The starting design was a 63-residue minibinder aimed at a RimJ/RimL family N-acetyltransferase from Paludibacterium, or possibly one domain of it. All structures and effects described here were computed, not measured.

Target sequence: MIELRTQRLTLRQLIETDRDFFFQLNRLPAVMRHIDPARSDAVIERKFQQRMPSWTPEVEHWLALAVIERTSGRPIGLHGFKLASPPLGPAELGYMFLPDSQGQGFAQEATGAVLDFAFDICGLHKATATVTAGNHASEKLLQRMGFRLEGRLRAEYRMDGAWHDDLKYGLLATDRC

Starting binder: PREAIVYLKGRFFLLIYYDSGEVRAFEIKDGILREFPVEGLHTELSYSEVFDKVEAVIEEEEQ

Co-folded model of the target and the binder:
Amino acid sequence: MIELRTQRLTLRQLIETDRDFFFQLNRLPAVMRHIDPARSDAVIERKFQQRMPSWTPEVEHWLALAVIERTSGRPIGLHGFKLASPPLGPAELGYMFLPDSQGQGFAQEATGAVLDFAFDICGLHKATATVTAGNHASEKLLQRMGFRLEGRLRAEYRMDGAWHDDLKYGLLATDRC
Amino acid sequence: PREAIVYLKGRFFLLIYYDSGEVRAFEIKDGILREFPVEGLHTELSYSEVFDKVEAVIEEEEQ
Repeated sequence: MIELRTQRLTLRQLIETDRDFFFQLNRLPAVMRHIDPARSDAVIERKFQQRMPSWTPEVEHWLALAVIERTSGRPIGLHGFKLASPPLGPAELGYMFLPDSQGQGFAQEATGAVLDFAFDICGLHKATATVTAGNHASEKLLQRMGFRLEGRLRAEYRMDGAWHDDLKYGLLATDRC
Repeated sequence: PREAIVYLKGRFFLLIYYDSGEVRAFEIKDGILREFPVEGLHTELSYSEVFDKVEAVIEEEEQ
């Protein structure tokens, strides 16, 4: 069992009672517009079930953490990573936050704890993130966390009748102070 | 035994829940486990109650 406590947040592994919240996030256009706006309920259910087994560095599924505001007990987001070559990195980060919980530094606070876990406990050499070009909130977050832009994949995916670029960011364990 | 890894105030702890009813806490630092004594830990406490007790000892050390 893994739990990360920050000043304002508890990040813990998903449990069955998180199912409705997981669906809520995955159905919100404001959350999903830069990720995957066309997820069916069948796809959301499959993704939830894939994340329910216990996580260790040897597994191929996501470490998926519910992000919970400590004072209210309210779930506000999801955070975690998937290993590219278990038990080895890079750790590919993923996160989603409710719209009313954005702009309060929660993503940065959660990401700090997740990176500490990836580097200090899992001993990983690198974390990565993929951001749709134009997702300025995520671009700024990753830059503030010390991630470096490593590439831009032109017209990598199609959304709303247009092709979009993907930005590839990386952070090495040795880049941290 | 059941195990939990918990991050509290920037530090990592391993909690081991024994079938005897005992819970023991260890700090994980630089890949090394060192026992972190916390009074009153037992398996009938919720995870949250155990974590609160560990956090309280951390706060006591810092004061």

The binder's first strand lay alongside the target's N-terminal strand, with binder Glu3, Ile5 and Tyr7 making backbone hydrogen bonds to target Met1, Glu3 and Arg5. Binder Tyr7, Phe12 and Ile28 reached a neighboring target helix, between Ala113 and Ile121. The binder's own helix covered the target strand with Tyr47 and Phe51, while its Asp52 and Glu55 formed salt bridges to target Arg5. Each variant was built on, and compared with, the best design so far, called the incumbent.

## Variant 1: S48D

Taken on its own, S48D appeared neutral for predicted binding. Ser48, on the binder helix, had only grazed target Arg5. Aspartate formed a salt bridge with that arginine but also sat near the like-charged target Glu3, so attraction and repulsion may have cancelled. Binder Val6 also lost contact with target Glu3. The starting design stayed the incumbent.

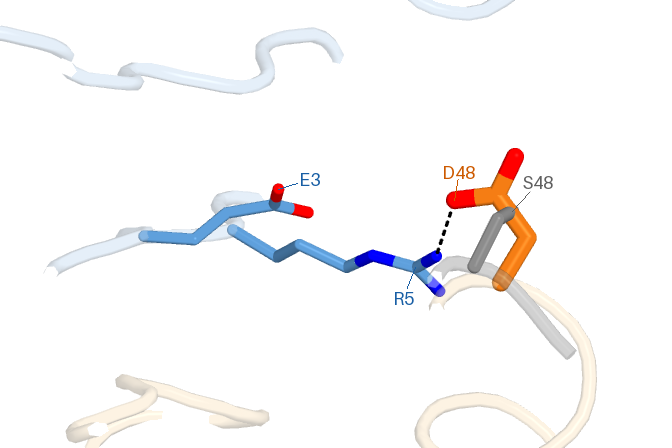
S48D near target Glu3 and Arg5, with the old side chain gray, the new one orange and target residues blue. Throughout, dashed lines are the polar contacts of just the one model drawn; the discussion ignores those that don't recur across predictions.

## Variant 2: K9V

The predicted effect of K9V on binding was strongly negative, and the binder could no longer be placed reliably. Its Lys9, in the loop after the first strand, had merely brushed target Arg5, which does not explain the loss. Perhaps the branched valine suited the turn poorly.

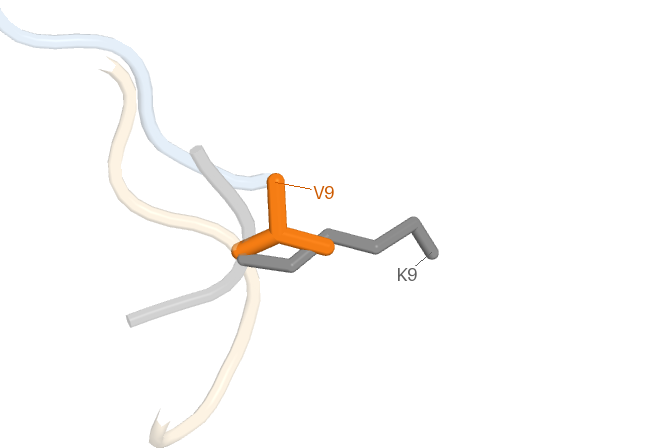
K9V, with no target residue close enough to be drawn.

## Variant 3: L8Q and Y47F

For affinity, L8Q with Y47F was predicted to be highly detrimental, leaving no dependable binding mode. Binder Leu8, on the first strand, had rested against target Arg5, and Tyr47 against target Met1. One replacement made a nonpolar contact polar and the other removed a hydroxyl, but their shares could not be separated here.

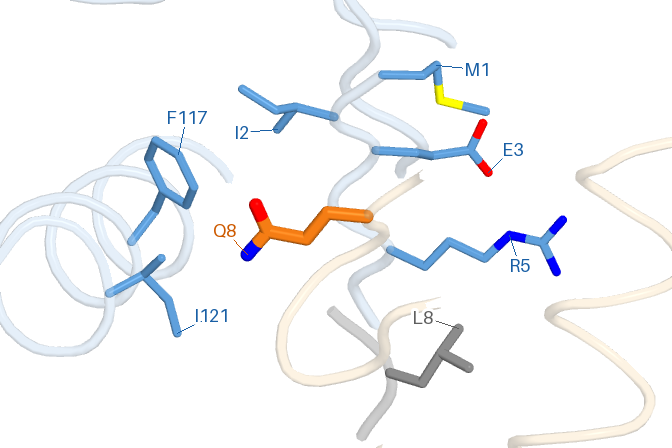
L8Q laid onto the earlier design's pose, near target Met1, Glu3 and Arg5.

## Variant 4: Y7E and E55F

Taken together, Y7E and E55F appeared to disfavor binding heavily, and the modelled placement became uncertain. Binder Tyr7 had lain against target Leu4, Ala113 and Asp116 and hydrogen-bonded to that aspartate, which glutamate would be expected to repel. Phenylalanine, meanwhile, could not keep binder Glu55's salt bridges to target Arg5 and Arg70.

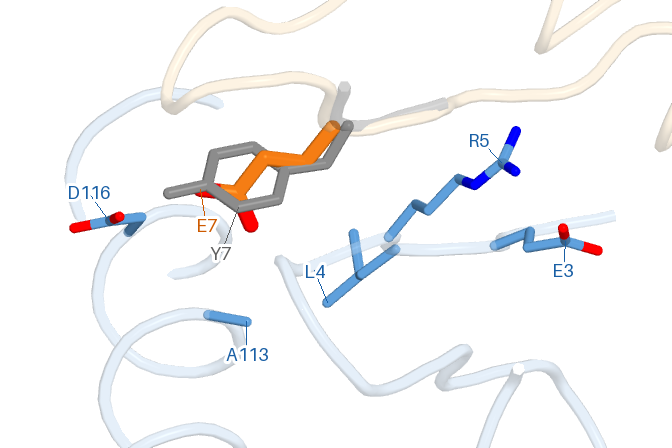
Y7E among target Glu3, Leu4, Arg5, Ala113 and Asp116.

## Variant 5: V50I

The computed effect of V50I on binding was negative. Neither valine nor isoleucine at this binder helix position made lasting contact with the target, so the interface offered no explanation. The extra bulk may have disturbed the binder's own packing.

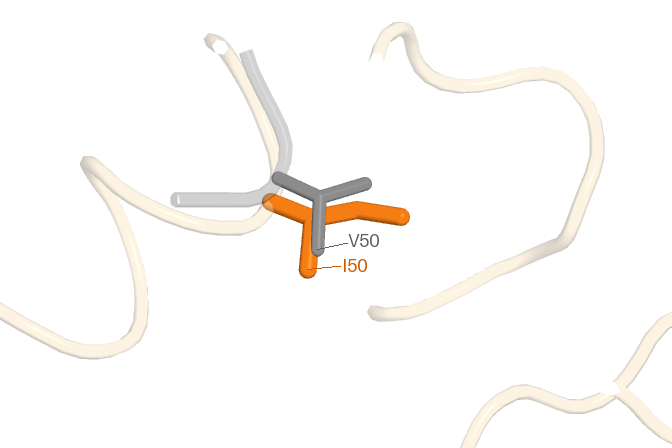
V50I, with no target residue within drawing range.

## Variant 6: E55M

In predicted affinity, E55M was very costly, and no trustworthy complex emerged. Methionine kept a long, flexible side chain but lacked the charge that had paired binder Glu55 with target Arg5 and Arg70. As a lone replacement, it suggested that the carboxylate mattered.

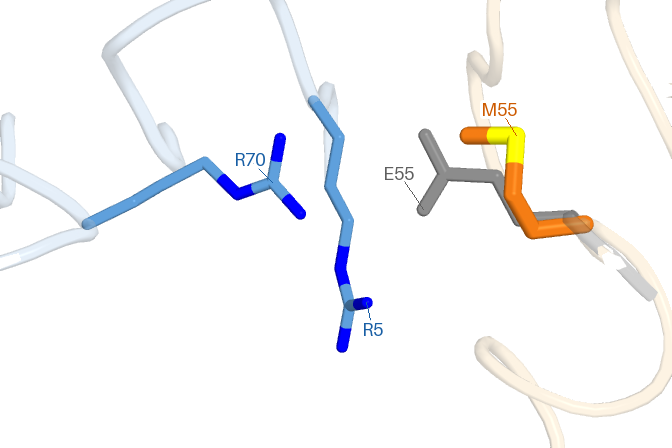
E55M beside target Arg5 and Arg70.

## Variant 7: F51M

By itself, F51M appeared to leave predicted binding about the same. Binder Phe51 had covered target Met1, Glu3 and Arg5, and methionine kept only the latter two. Binder Tyr47 picked up contact with target Glu3 as Val6 lost it. A ring seemed dispensable if another sizeable side chain covered the strand, but the replacement was not kept.

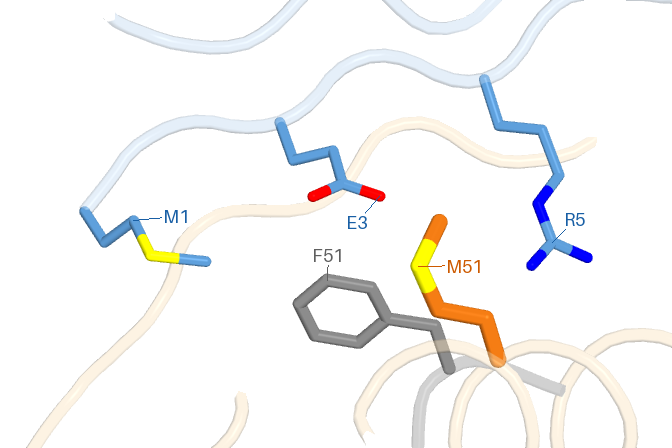
F51M over target Met1, Glu3 and Arg5.

## Variant 8: Y47F

The modelled effect of Y47F on binding was negative. Phenylalanine leaned on target Met1 as the binder's tyrosine had, though binder Val6 drew away from target Glu3. That shift had also occurred in neutral variants, so the contacts explained little. The position may prefer a polar group. The starting design remained the incumbent.

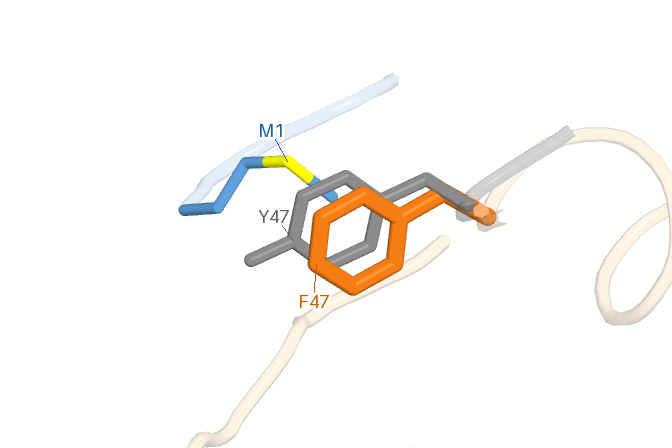
Y47F next to target Met1.

## Variant 9: S48D and F51Y

For affinity, S48D with F51Y was predicted to be beneficial. Binder Asp48 again bridged to target Arg5 while lying near target Glu3. Binder Tyr51 gave up the contact with target Met1, stayed against target Glu3 and Arg5, and added a hydrogen bond to that glutamate. Binder Glu55 settled against target Arg5 and lost its bridge to Arg70, and binder Val6 left target Glu3.

Since S48D alone had been neutral, the new hydroxyl plausibly helped, although F51Y was never tried without it. This variant became the incumbent, carrying both replacements forward.

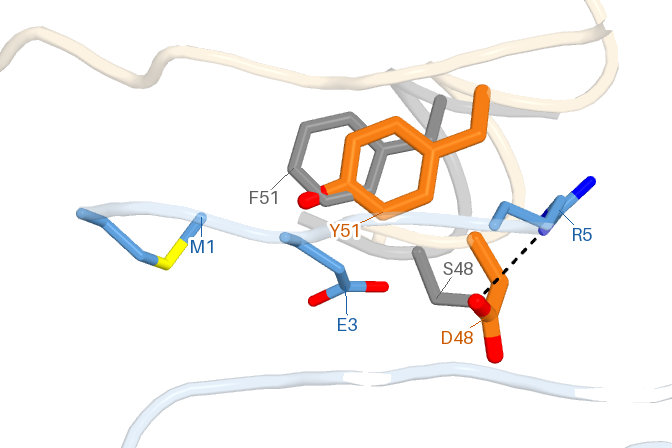
F51Y and S48D with target Met1, Glu3 and Arg5.

## Variant 10: F12K

Taken alone, F12K appeared to disfavor binding severely, and the predicted complex became unreliable. In the incumbent, Phe12 on the binder's second strand sat against target Asp116, Phe117, Asp120 and Ile121. The nearby aspartates might seem to invite lysine, but covering the hydrophobic residues between them was probably worth more.

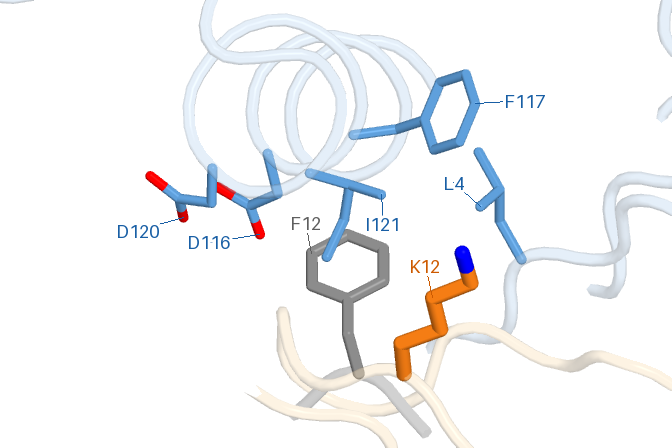
F12K facing target Leu4, Asp116, Phe117, Asp120 and Ile121.

## Variant 11: Y47F and D48H

The predicted effect of Y47F with D48H on binding was strongly negative. Binder Phe47 still met target Met1, while His48 only skimmed target Arg5, losing both the salt bridge and the clash of charges with target Glu3. Y47F had already been unfavorable alone, so the lost bridge could not be assigned the whole cost.

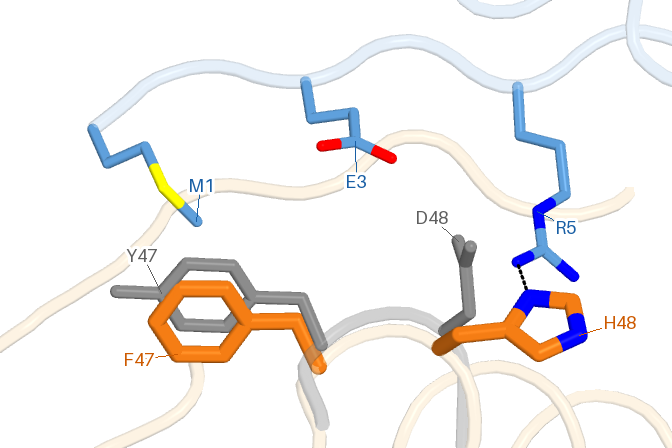
D48H and Y47F with target Met1, Glu3 and Arg5.

## Variant 12: I5R and Y47F

Computed affinity suffered badly with I5R and Y47F, and the binder found no convincing position. Its Ile5 had made backbone hydrogen bonds to target Met1 and Glu3. Arginine can make those too, but may have fitted poorly near the target's hydrophobic Ile2, Phe117 and Ile121. Y47F, at the target Met1 contact, again clouded the attribution.

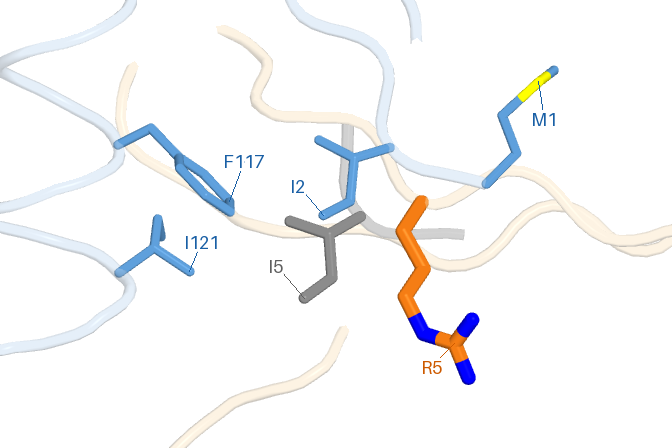
I5R near target Met1, Ile2, Phe117 and Ile121.

## Variant 13: Y47N

On its own, Y47N appeared to favor binding in the prediction. Binder Tyr47 had pressed against target Met1, whereas asparagine only lightly touched target Met1 and Glu3, so added contact did not explain the gain. A polar preference at this position would fit both this result and the cost of phenylalanine. Y47N joined S48D and F51Y in the new incumbent.

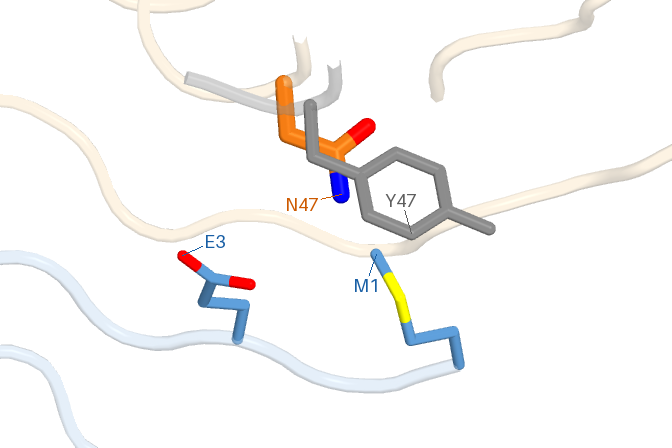
Y47N beside target Met1 and Glu3.

## Variant 14: Y7H and K9E

The expected effect of Y7H with K9E on binding was sharply negative, with no well-defined placement. Histidine is shorter than binder Tyr7 and may have failed to reproduce its fit against target Leu4, Ala113 and Asp116. K9E reversed a charge in the binder loop near target Arg5, where valine had already fared badly. Either could have been responsible.

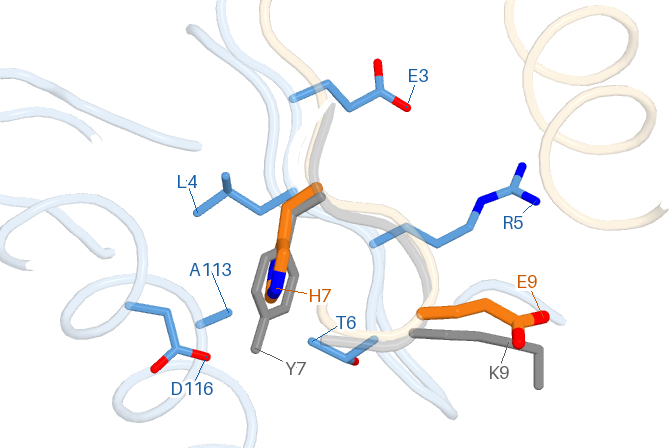
Y7H and K9E near target Leu4, Arg5, Thr6, Ala113 and Asp116.

## Variant 15: Y7D and F12I

For affinity, Y7D with F12I was predicted to be deeply detrimental, and the binding mode was left in doubt. Both of these binder rings had rested on the target helix. Aspartate replaced a hydrogen-bond donor to target Asp116 with a like charge, and isoleucine offered a smaller surface to target Phe117 and Ile121. Neither change was isolated.

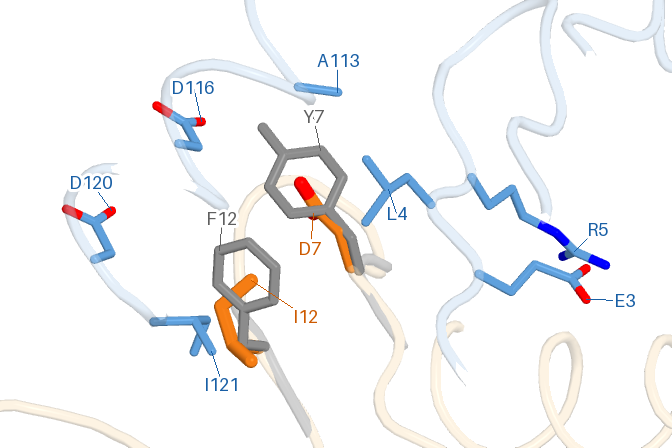
Y7D and F12I laid onto the earlier design's pose, near target Leu4, Ala113, Asp116, Asp120 and Ile121.

## Variant 16: F12Y and Y51N

Together, F12Y and Y51N appeared to weaken predicted binding greatly, yielding no credible complex. The first added a hydroxyl where binder Phe12 had met target Phe117 and Ile121. The second removed the binder ring that had covered target Glu3 and Arg5 and hydrogen-bonded to the glutamate. The pairing left open whether tyrosine alone would be tolerated at position 12.

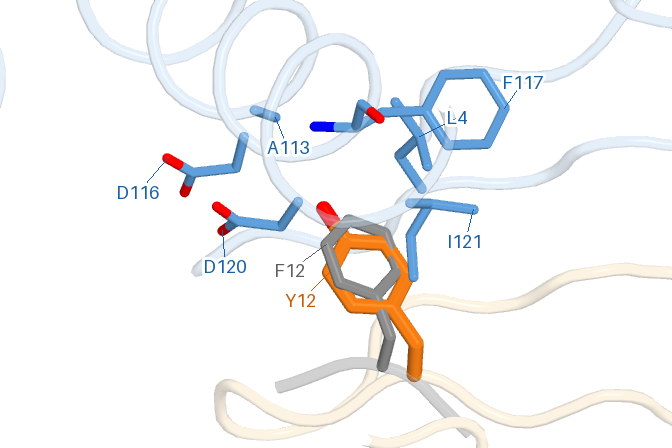
F12Y against the target's Asp116, Phe117, Asp120 and Ile121.

## Variant 17: Y7K

The modelled effect of Y7K on binding was negative. Binder Lys7 kept the backbone hydrogen bonds to target Glu3 and Arg5, still lay against target Leu4 and Asp116, and formed a salt bridge with that aspartate, but lost target Ala113. Binder Ile5 gained contact with target Ile121, while binder Phe12 lost target Asp120. The charge pair apparently could not make up for the tyrosine's fit.

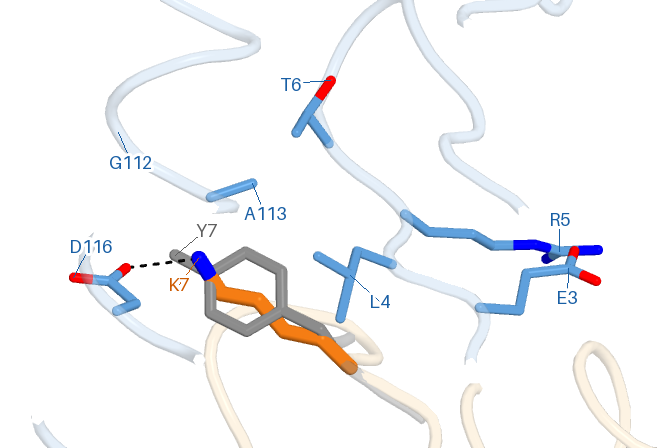
Y7K among target Glu3, Leu4, Arg5, Ala113 and Asp116.

## Variant 18: E3M and F12M

Predicted affinity fell steeply with E3M and F12M, and the docking became unreliable. Binder Glu3 had bonded to target Met1 through its backbone, which methionine could in principle preserve. F12M swapped the flat ring on target Phe117 and Ile121 for a flexible chain. That seemed the likelier cause, though it was not tested alone.

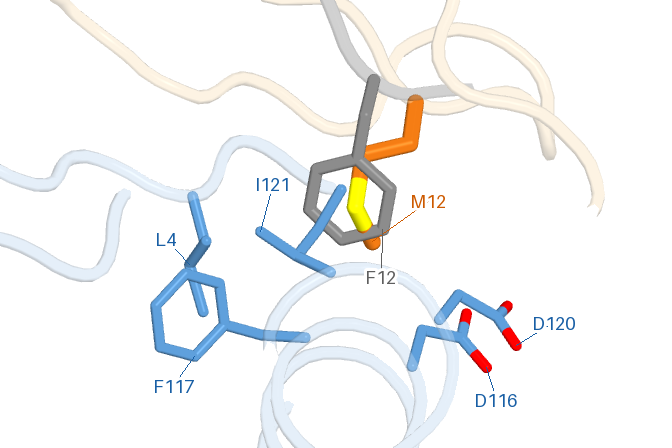
F12M facing target Leu4, Asp116, Phe117, Asp120 and Ile121.

## Variant 19: I5V and L8P

As a pair, I5V and L8P appeared to disfavor binding strongly, with no secure placement predicted. Valine was a mild trim of binder Ile5, whose backbone paired with target Met1 and Glu3. Proline removed the leucine resting on target Arg5 and probably distorted the binder's pairing strand, though its share was not isolated. The incumbent stayed.

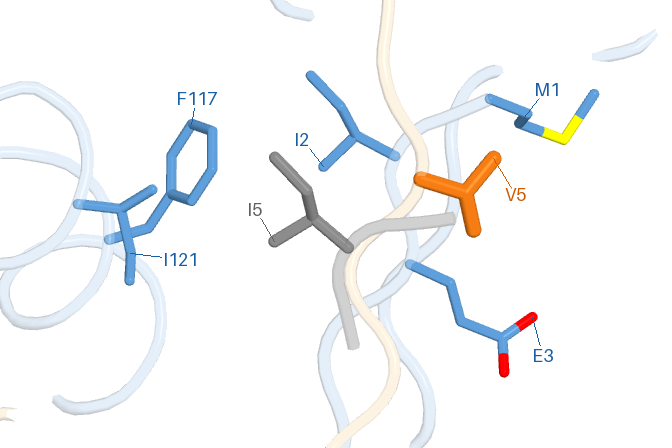
I5V near target Met1, Ile2, Glu3, Phe117 and Ile121.

## The resulting design

The best design overall was variant 13, carrying Y47N, S48D and F51Y. It was predicted to bind far better than the starting design, and its interface was modelled with confidence.

Final binder: PREAIVYLKGRFFLLIYYDSGEVRAFEIKDGILREFPVEGLHTELSNDEVYDKVEAVIEEEEQ

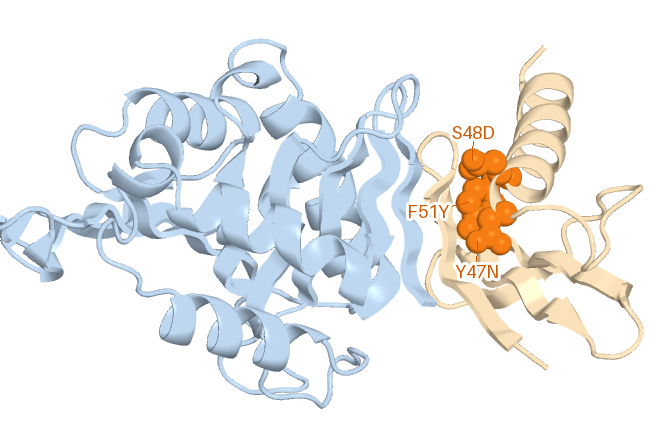
The whole final complex, with the target pale blue, the binder pale orange and side chains that differ from the start as orange spheres.

The predictions favored a binder that paired its backbone with target Met1, Glu3 and Arg5 through an intact strand at positions 3, 5 and 7. Against the target helix, they favored binder Tyr7, to cover target Leu4 and Ala113 and hydrogen-bond to Asp116, and binder Phe12 over target Phe117 and Ile121, supported by binder Ile28. Lysine was inferior at both aromatic positions, despite the nearby target aspartates.

Around target Arg5, the favored arrangement was binder Leu8 with acidic side chains at 48, 52 and 55, the evidence being clearest for Glu55. Binder Tyr51, alongside Asp48, supplied packing and a hydrogen bond to target Glu3, and position 47 did best with a small polar asparagine.

The predictions argued against phenylalanine at binder position 47, losing the charge at 55 and, less certainly, acids at 7 or proline in the pairing strand. They also favored leaving binder Lys9 and Val50 alone, even though these had little or no contact with the target.